A proline set within a helix of the bacterial transcriptional regulator SarZ presented its ring to this 86-residue minibinder, making a small nonpolar ledge among polar and charged side chains. Every structure and every effect on binding described here was computed, and none was measured.

The target sequence: MPLADYLCFAIYSANLAFGKAYKPILDELGLTYTQYITIVALSEQDGQTVSGLGDKLFLESNTLTPILKKLEAMGYLTRQRAAADERQVIVRLTEQGQNLRRQAAEGKNLFQACGLSAEEFPAMQKSVVTLRDNLLKSLPPK

The starting binder: SNLNEEEKLNLFMFLDHYRRLFEENGFSAEDLVEVGESLIHEFRRMFGPLYSEEVLEEFQRRVEEAARNGEMNEEFFERLYERFSQ

Co-folded model of the target and the binder:
Amino acid sequence: MPLADYLCFAIYSANLAFGKAYKPILDELGLTYTQYITIVALSEQDGQTVSGLGDKLFLESNTLTPILKKLEAMGYLTRQRAAADERQVIVRLTEQGQNLRRQAAEGKNLFQACGLSAEEFPAMQKSVVTLRDNLLKSLPPK
Amino acid sequence: SNLNEEEKLNLFMFLDHYRRLFEENGFSAEDLVEVGESLIHEFRRMFGPLYSEEVLEEFQRRVEEAARNGEMNEEFFERLYERFSQ
């Protein structure tokens, strides 16, 4: 089977292409992709634990913590130990972080670059999510 | 080689993901160790069945050493792929 027919490689190379397409948008915001999706996830549900946020982003807590420290230093979020359990850290967007999210939403034009119809885009997204969830179910528990 | 072509590709993509993560985020020395632990944990979870425990321990030692030395760079990840794709 030639490489071009591998589904895993198609997904991987599409992700590289997304990275290239997002770069000018993210450069204007001063963010990496991972920083950006962290802000998006918090804008959907604020006040998450680091571990819960990591689950949502598909990132290990040890990987996510340094990203959160950087975003905190930039003034976009705060991290506080939970009153009920000092080992848990609660993450909240600042008003500046919320403003950044709104700014990003207004300037975004990636949908046209995808070249997918209004019907194809959500269908593609759903199919990729189904694939991801099935593959993750096949792995050993954390 | 113990890995088939698909397994080699999966290993390449896994390692390239972490290489890009380290390159893009400019982690401090302490953070390199912490993210290196995630790399090791995910490697064991995803690729553990393909390798002996001795080989898994070698992967762990190489990552830990690179993290301590601040050498989590493209050359390190290329050497990891070459060693563990055999």
């Amino acid at each position: 089977m030639p490489l071009a027919d591998y589904l895993c490689f198609a997904i991987y190379s599409a992700n590289l292409a997304f990275g290239k397409a997002y770069k000018p948008i993210l450069d204007e915001l001063g963010l990496t992709y991972t920083q950006y999706i962290t802000i998006v996830a918090l804008s959907e549900q604020d006040g998450q634990t680091v571990s819960g946020l990591g689950d949502k982003l598909f990132l290990e807590s040890n990987t996510l913590t340094p990203i959160l420290k950087k975003l905190e230093a930039m003034g976009y979020l705060t991290r506080q130990r939970a009153a009920a359990d000092e080992r848990q850290v609660i993450v909240r967007l600042t008003e500046q972080g919320q403003n950044l999210r709104r700014q990003a939403a207004e300037g975004k034009n990636l949908f046209q670059a995808c070249g997918l119809s209004a019907e194809e885009f959500p269908a593609m997204q759903k199919s990729v999510v189904t694939l991801r969830d099935n593959l993750l179910k096949s792995l050993p528990p954390k | 080689s113990n890995l088939n072509e698909e397994e080699k590709l999966n290993l390449f993509m896994f390692l390239d993901h972490y290489r890009r993560l380290f390159e893009e985020n400019g982690f401090s020395a302490e953070d390199l160790v912490e993210v290196g632990e995630s790399l090791i944990h995910e490697f064991r979870r995803m690729f553990g069945p393909l390798y002996s425990e001795e080989v898994l321990e070698e992967f762990q030692r190489r990552v830990e050493e690179a993290a301590r030395n601040g050498e989590m760079n493209e050359e390190f990840f290329e050497r990891l792929y070459e060693r563990f794709s055999q």

That proline, Pro66, and the neighbouring Ile67 lay against Phe27, in the loop between the binder's first two helices. The first helix ran past the target's Cys8, Tyr12 and Leu16. The second crossed the target's Glu60, Asn62 and Thr63 and reached its C-terminal tail around Leu139.

Trial 1, E34Q with M46F, improved predicted binding. On the binder's second helix, Glu34 had simply leaned on the target's Asn62, whereas the glutamine hydrogen-bonded to it and also reached Pro66. Phe46 met the target's Leu139, as the methionine had. Either mutation could have been responsible, and both passed into the parent, the best design so far.

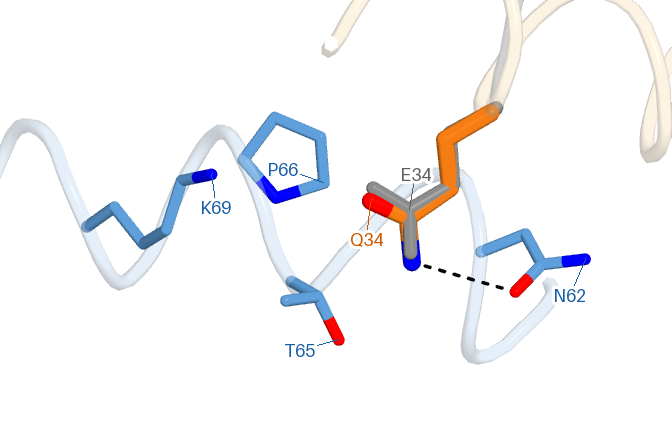
E34Q beside the target's Asn62 and Pro66, with the old side chain gray, the new one orange and target residues blue. In every panel, a dashed line is a polar contact in that particular model; the description keeps to bonds found in a majority of the models.

Trial 2 added E37Q and R45Y and gave a better predicted binder, which became the parent. Tyr45 kept the arginine's hydrogen bond to the target's Pro140 backbone and spread across Leu139, Pro140 and Lys142. A neutral ring plausibly suited this tail better than a positive charge beside a lysine. Gln37 gave up a hydrogen bond to the target's Asn62, while the binder's His41 came against Glu60.

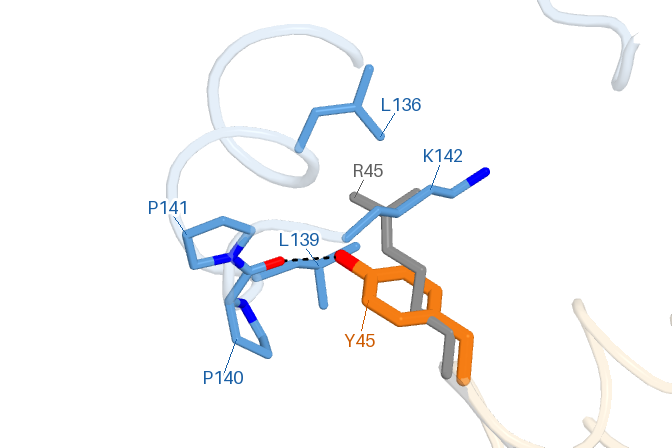
R45Y with the target's Leu139, Pro140 and Lys142.

In trial 3, F27L and F46V greatly reduced predicted binding. Leu27 only grazed the target's Pro66 and left Ile67, and Val46 lost Leu139. The binder's Ser38 also lost its hydrogen bond to the target's Thr63 backbone. Both replacements were hydrophobic, so the likely shortcoming was size or shape.

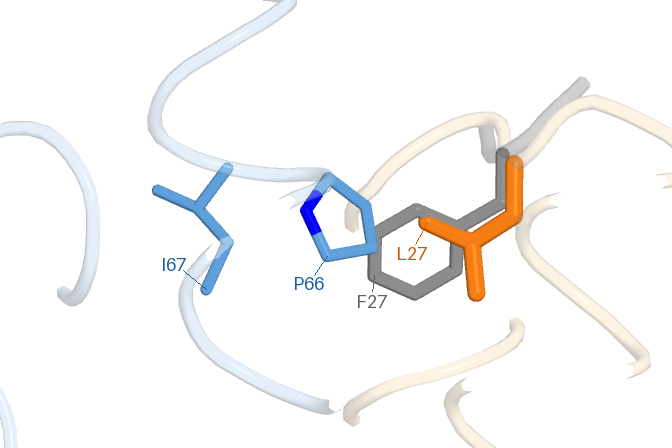
F27L with the target's Pro66 and Ile67.

Trial 4 combined D16N, N25S and F46L into a much poorer predicted binder. Asn16 preserved the hydrogen bond to the target's Tyr12. Asn25, at the end of the first helix, had bonded to the target's Thr32 and, through its backbone, Lys70, but serine merely brushed Thr32. Leu46 hardly reached Leu139, making the shorter side chains at 25 and 46 the likelier causes.

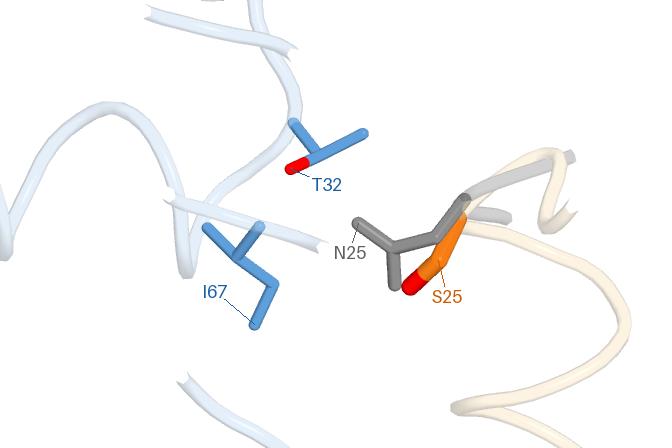
N25S near the target's Thr32 and Ile67.

With R20D and Y45E, trial 5 was far less likely to bind, by the model. Asp20 lost the arginine's contact with the target's Leu16. Glu45 abandoned the tail and sat near the target's Glu60, where repulsion would be expected, and the binder's adjacent Phe46 came off Leu139 too.

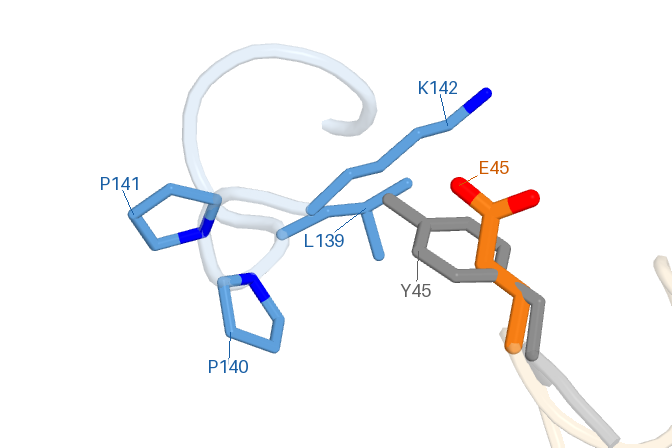
Y45E with target residues Leu139 to Lys142.

Predicted binding fell sharply with D16W and E30G in trial 6. Tryptophan traded the hydrogen bond to the target's Tyr12 for nonpolar contact with Tyr12 and Leu16, apparently displacing the binder's Arg20 from the latter. Position 30 had no lasting target contact either way, although glycine could have loosened the second helix.

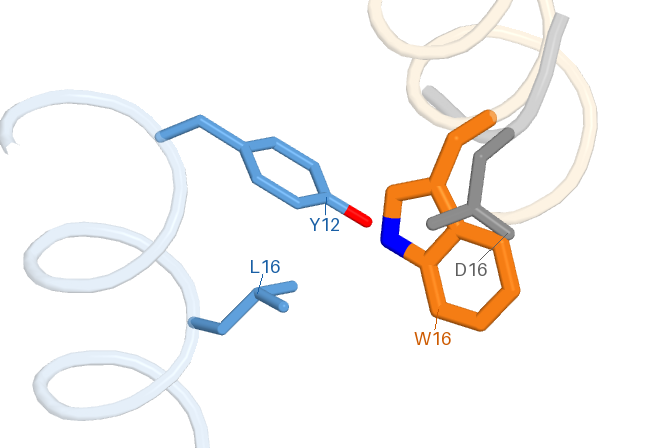
D16W beside the target's Tyr12 and Leu16.

Trial 7, carrying L21S, Q34H and H41K, was a far poorer predicted binder. Lys41 formed a salt bridge with the target's Glu60, but Ser21 lost the leucine's contact with Thr63. His34 only skimmed the target's Asn62, where glutamine had bonded to it and covered Thr65 and Pro66. The new charge pair evidently could not compensate.

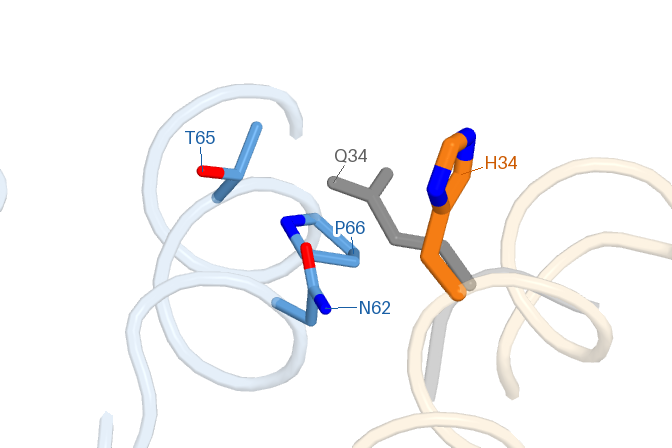
Q34H with the target's Asn62, Thr65 and Pro66.

Q34E and H41S reduced predicted binding in trial 8. Glu34 stayed against the target's Asn62 and Thr65 but lost the hydrogen bond and the contact with Pro66. Ser41 made no lasting contact, whereas histidine had bonded to the target's Glu60 and touched Lys142. The two effects could not be separated.

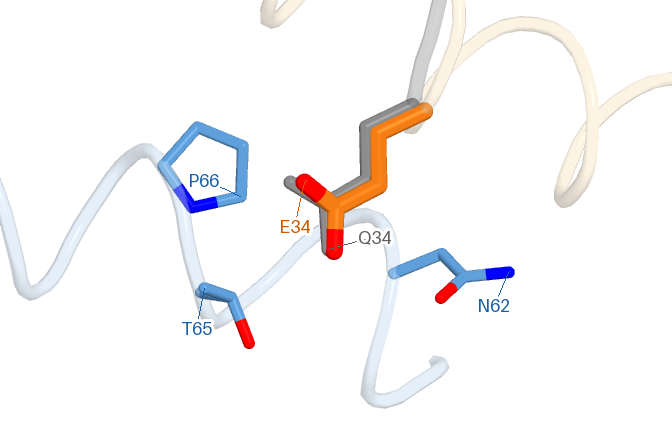
Q34E beside the target's Asn62, Thr65 and Pro66.

Trial 9 introduced R20Q, F27L and V35K, and predicted binding was greatly reduced. The binder could not be placed reliably, so its new contacts were unknown. In the parent, Phe27 and Val35 both lay against the target's Pro66, and shrinking one while charging the other may have spoiled that nonpolar patch.

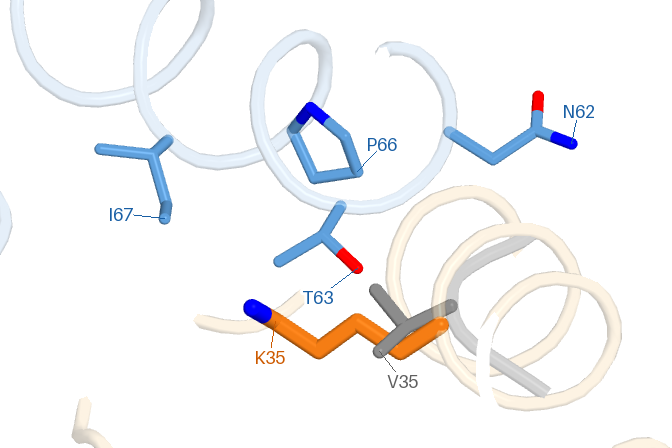
V35K, with the variant laid onto the parent's pose, near the target's Thr63, Pro66 and Ile67.

Y18T and F27W made trial 10 a much poorer predicted binder. Trp27 still touched the target's Pro66 and Ile67, but Thr63 lost both its faint contact with the binder's Tyr18 and its packing against Leu21. The larger ring, or the removal of the tyrosine, may have shifted the first helix.

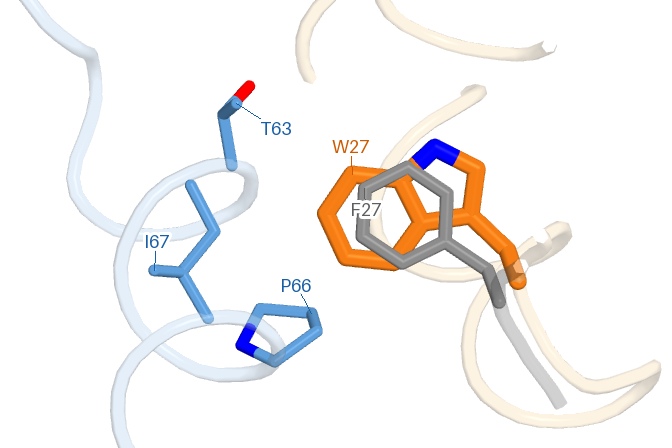
F27W with the target's Thr63, Pro66 and Ile67.

Trial 11, with H41S, Y45R and E71D, was less likely to bind, by the model. Arg45 retained the bond to the target's Pro140 backbone but covered less of the tail and brought a positive charge near Lys142. Ser41 lost the hydrogen bond to the target's Glu60. Position 71, in a binder loop, stayed out of the interface.

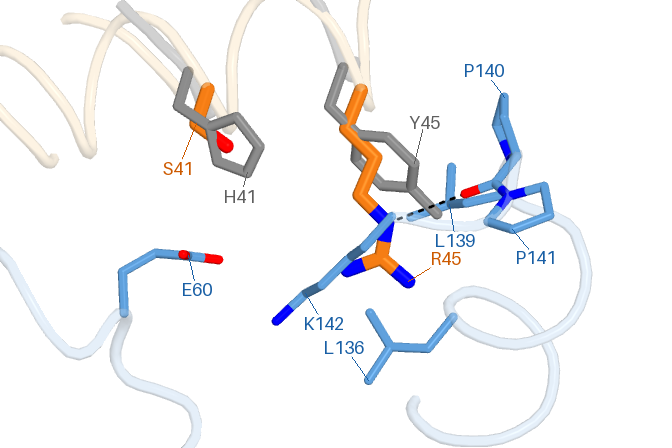
Y45R and H41S with the target's Glu60, Leu139, Pro140 and Lys142.

In trial 12, D16S and D31E strongly reduced predicted binding. Ser16 no longer bonded to the target's Tyr12. Glu31 stayed on the target's Pro66 but lost the salt bridge to Lys69, suggesting that the length of the acid mattered as well as its charge. The bond from the binder's Gln34 to Asn62 also disappeared.

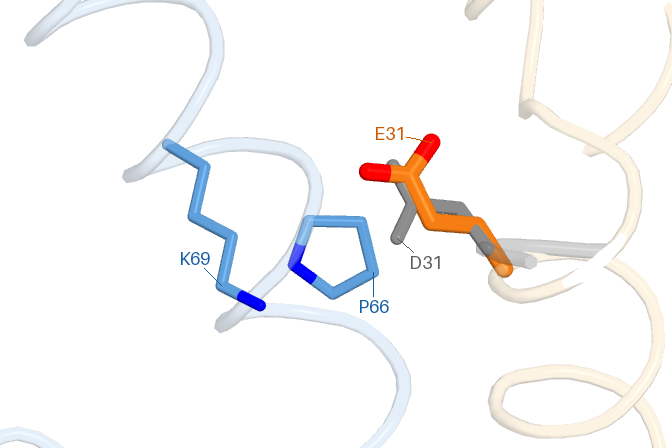
D31E beside the target's Pro66 and Lys69.

Trial 13 brought together Q34T, E42L and Y45A and gave a far poorer predicted binder. No dependable arrangement of the complex emerged. Leu42 removed an acid near the target's Glu60, but any relief was presumably outweighed by the loss of the parent's contacts around Asn62 and along the tail.

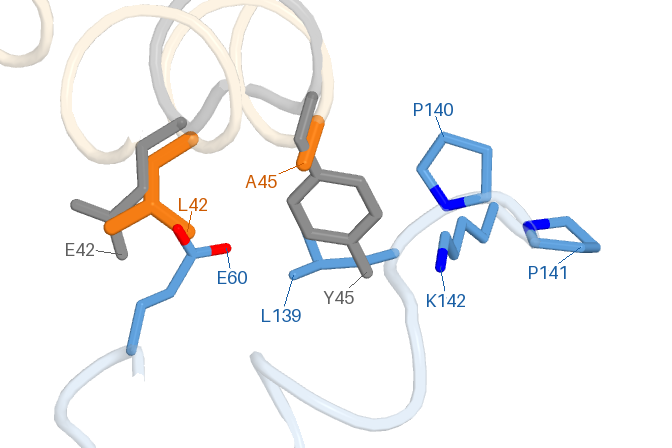
Y45A and E42L with the target's Glu60 and Leu139 to Lys142.

D16F, D31I and H41Y left trial 14 much less likely to bind, by the model. Its position on the target was too uncertain to interpret. The replaced side chains had made polar links to the target's Tyr12, Lys69 and Glu60, respectively, and greasier residues probably could not stand in for them all.

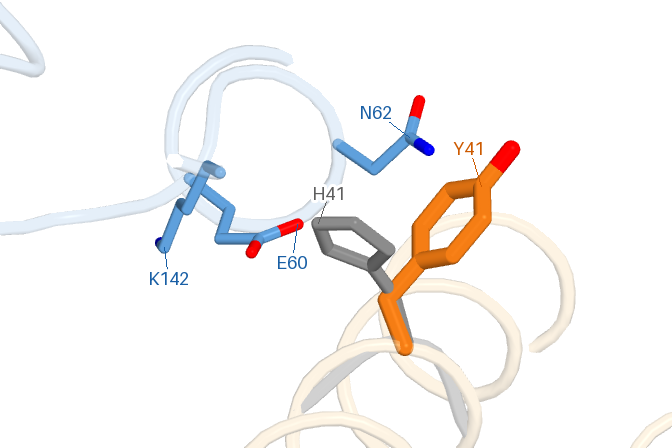
H41Y, with the variant laid onto the parent's pose, near the target's Glu60, Asn62 and Lys142.

Trial 15, F27R with E42R, cut predicted binding severely, again without a trustworthy placement. Arg42 might in principle have paired with the target's Glu60, but Arg27 put a flexible, charged group where a ring had covered Pro66 and Ile67, a plausible mismatch.

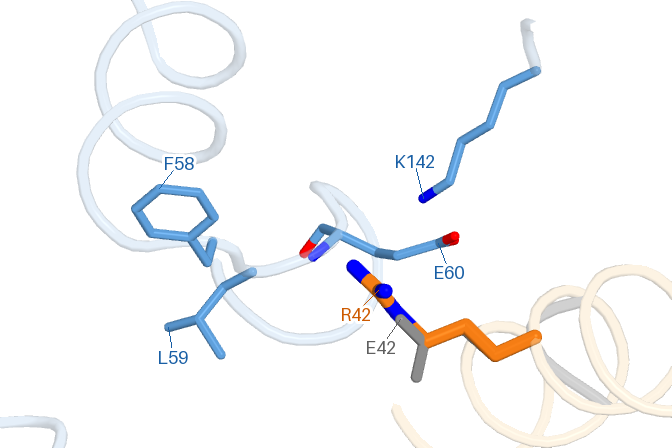
E42R, with the variant laid onto the parent's pose, near the target's Glu60 and Lys142.

D31Q and Q34G produced a much poorer predicted binder in trial 16. Neutral Gln31 still touched the target's Pro66 but could not form the salt bridge to Lys69. Gly34 left just a glancing contact with the target's Asn62 and may also have destabilized its own helix.

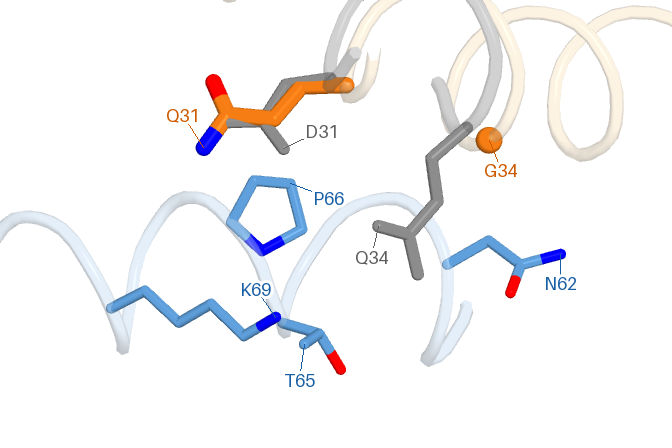
Q34G and D31Q with the target's Asn62, Thr65, Pro66 and Lys69.

Trial 17 combined N25E, Q34M and H41S, and predicted binding improved. Glu25 hydrogen-bonded to the target's Thr34 as well as Thr32, lay against Ile67 and kept the backbone bond to Lys70, which the binder's Gly26 now also engaged. Met34 covered the target's Asn62, Thr65 and Pro66 without a hydrogen bond, and Ser41 scarcely met Glu60. The longer reach of Glu25 was the likeliest explanation, though it was not isolated. All three mutations entered the parent.

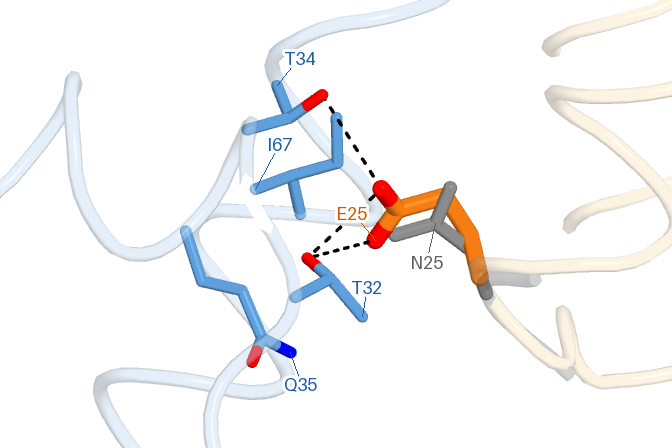
N25E among the target's Thr32, Thr34, Gln35 and Ile67.

In trial 18, E25M and M34L greatly reduced predicted binding. Met25 rested against the target's Thr32, Gln35 and Ile67 but lost the hydrogen bonds to the threonines, whose hydroxyls probably favored a carboxylate. Leu34 touched the same residues as methionine had, while the binder's Leu21 came off the target's Thr63.

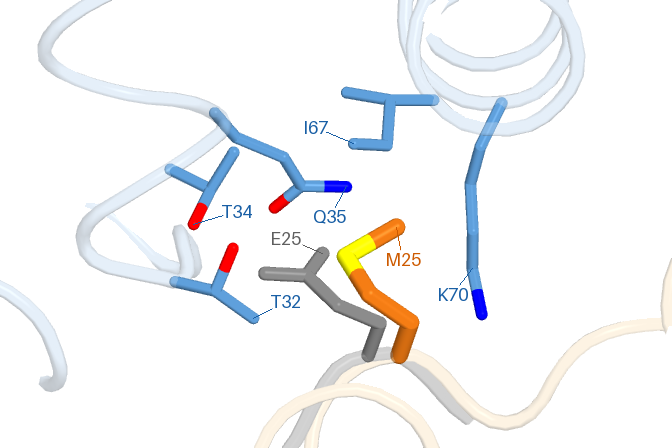
E25M with the target's Thr32, Thr34, Gln35, Ile67 and Lys70.

The best design was that of trial 17, a far better predicted binder than the start, with a confidently modelled interface. It differed from the start by N25E, E34M, E37Q, H41S, R45Y and M46F.

Its sequence: SNLNEEEKLNLFMFLDHYRRLFEEEGFSAEDLVMVGQSLISEFRYFFGPLYSEEVLEEFQRRVEEAARNGEMNEEFFERLYERFSQ

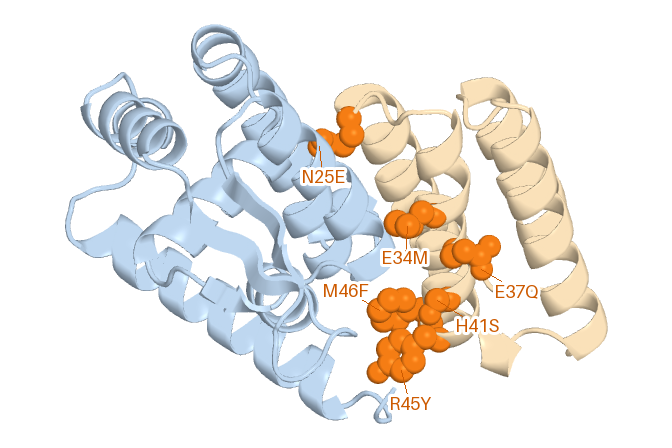
The whole final complex, with the target pale blue, the binder pale orange and side chains that differ from the start as orange spheres.

Since the mutations always came in groups, the preferences at single positions remained inferences. Around the target's Pro66, the predictions favored a binder with phenylalanine at 27, a long neutral methionine or glutamine at 34, and an aspartate at 31 to pair with Lys69. They favored the aromatic Tyr45 and Phe46 against the target's tail, Glu25 for its Thr32 and Thr34, and Asp16 for its Tyr12. The better designs also kept Leu21 and Ser38 on the target's Thr63 and Arg20 on its Leu16, while hydrogen bonds from binder positions 34, 37 and 41 appeared dispensable. The predictions went against shortening the main packing side chains, putting charge on the proline patch or an acid at 45, introducing glycine into the second helix, and exchanging the polar links at 16, 25 and 31 for hydrophobic bulk.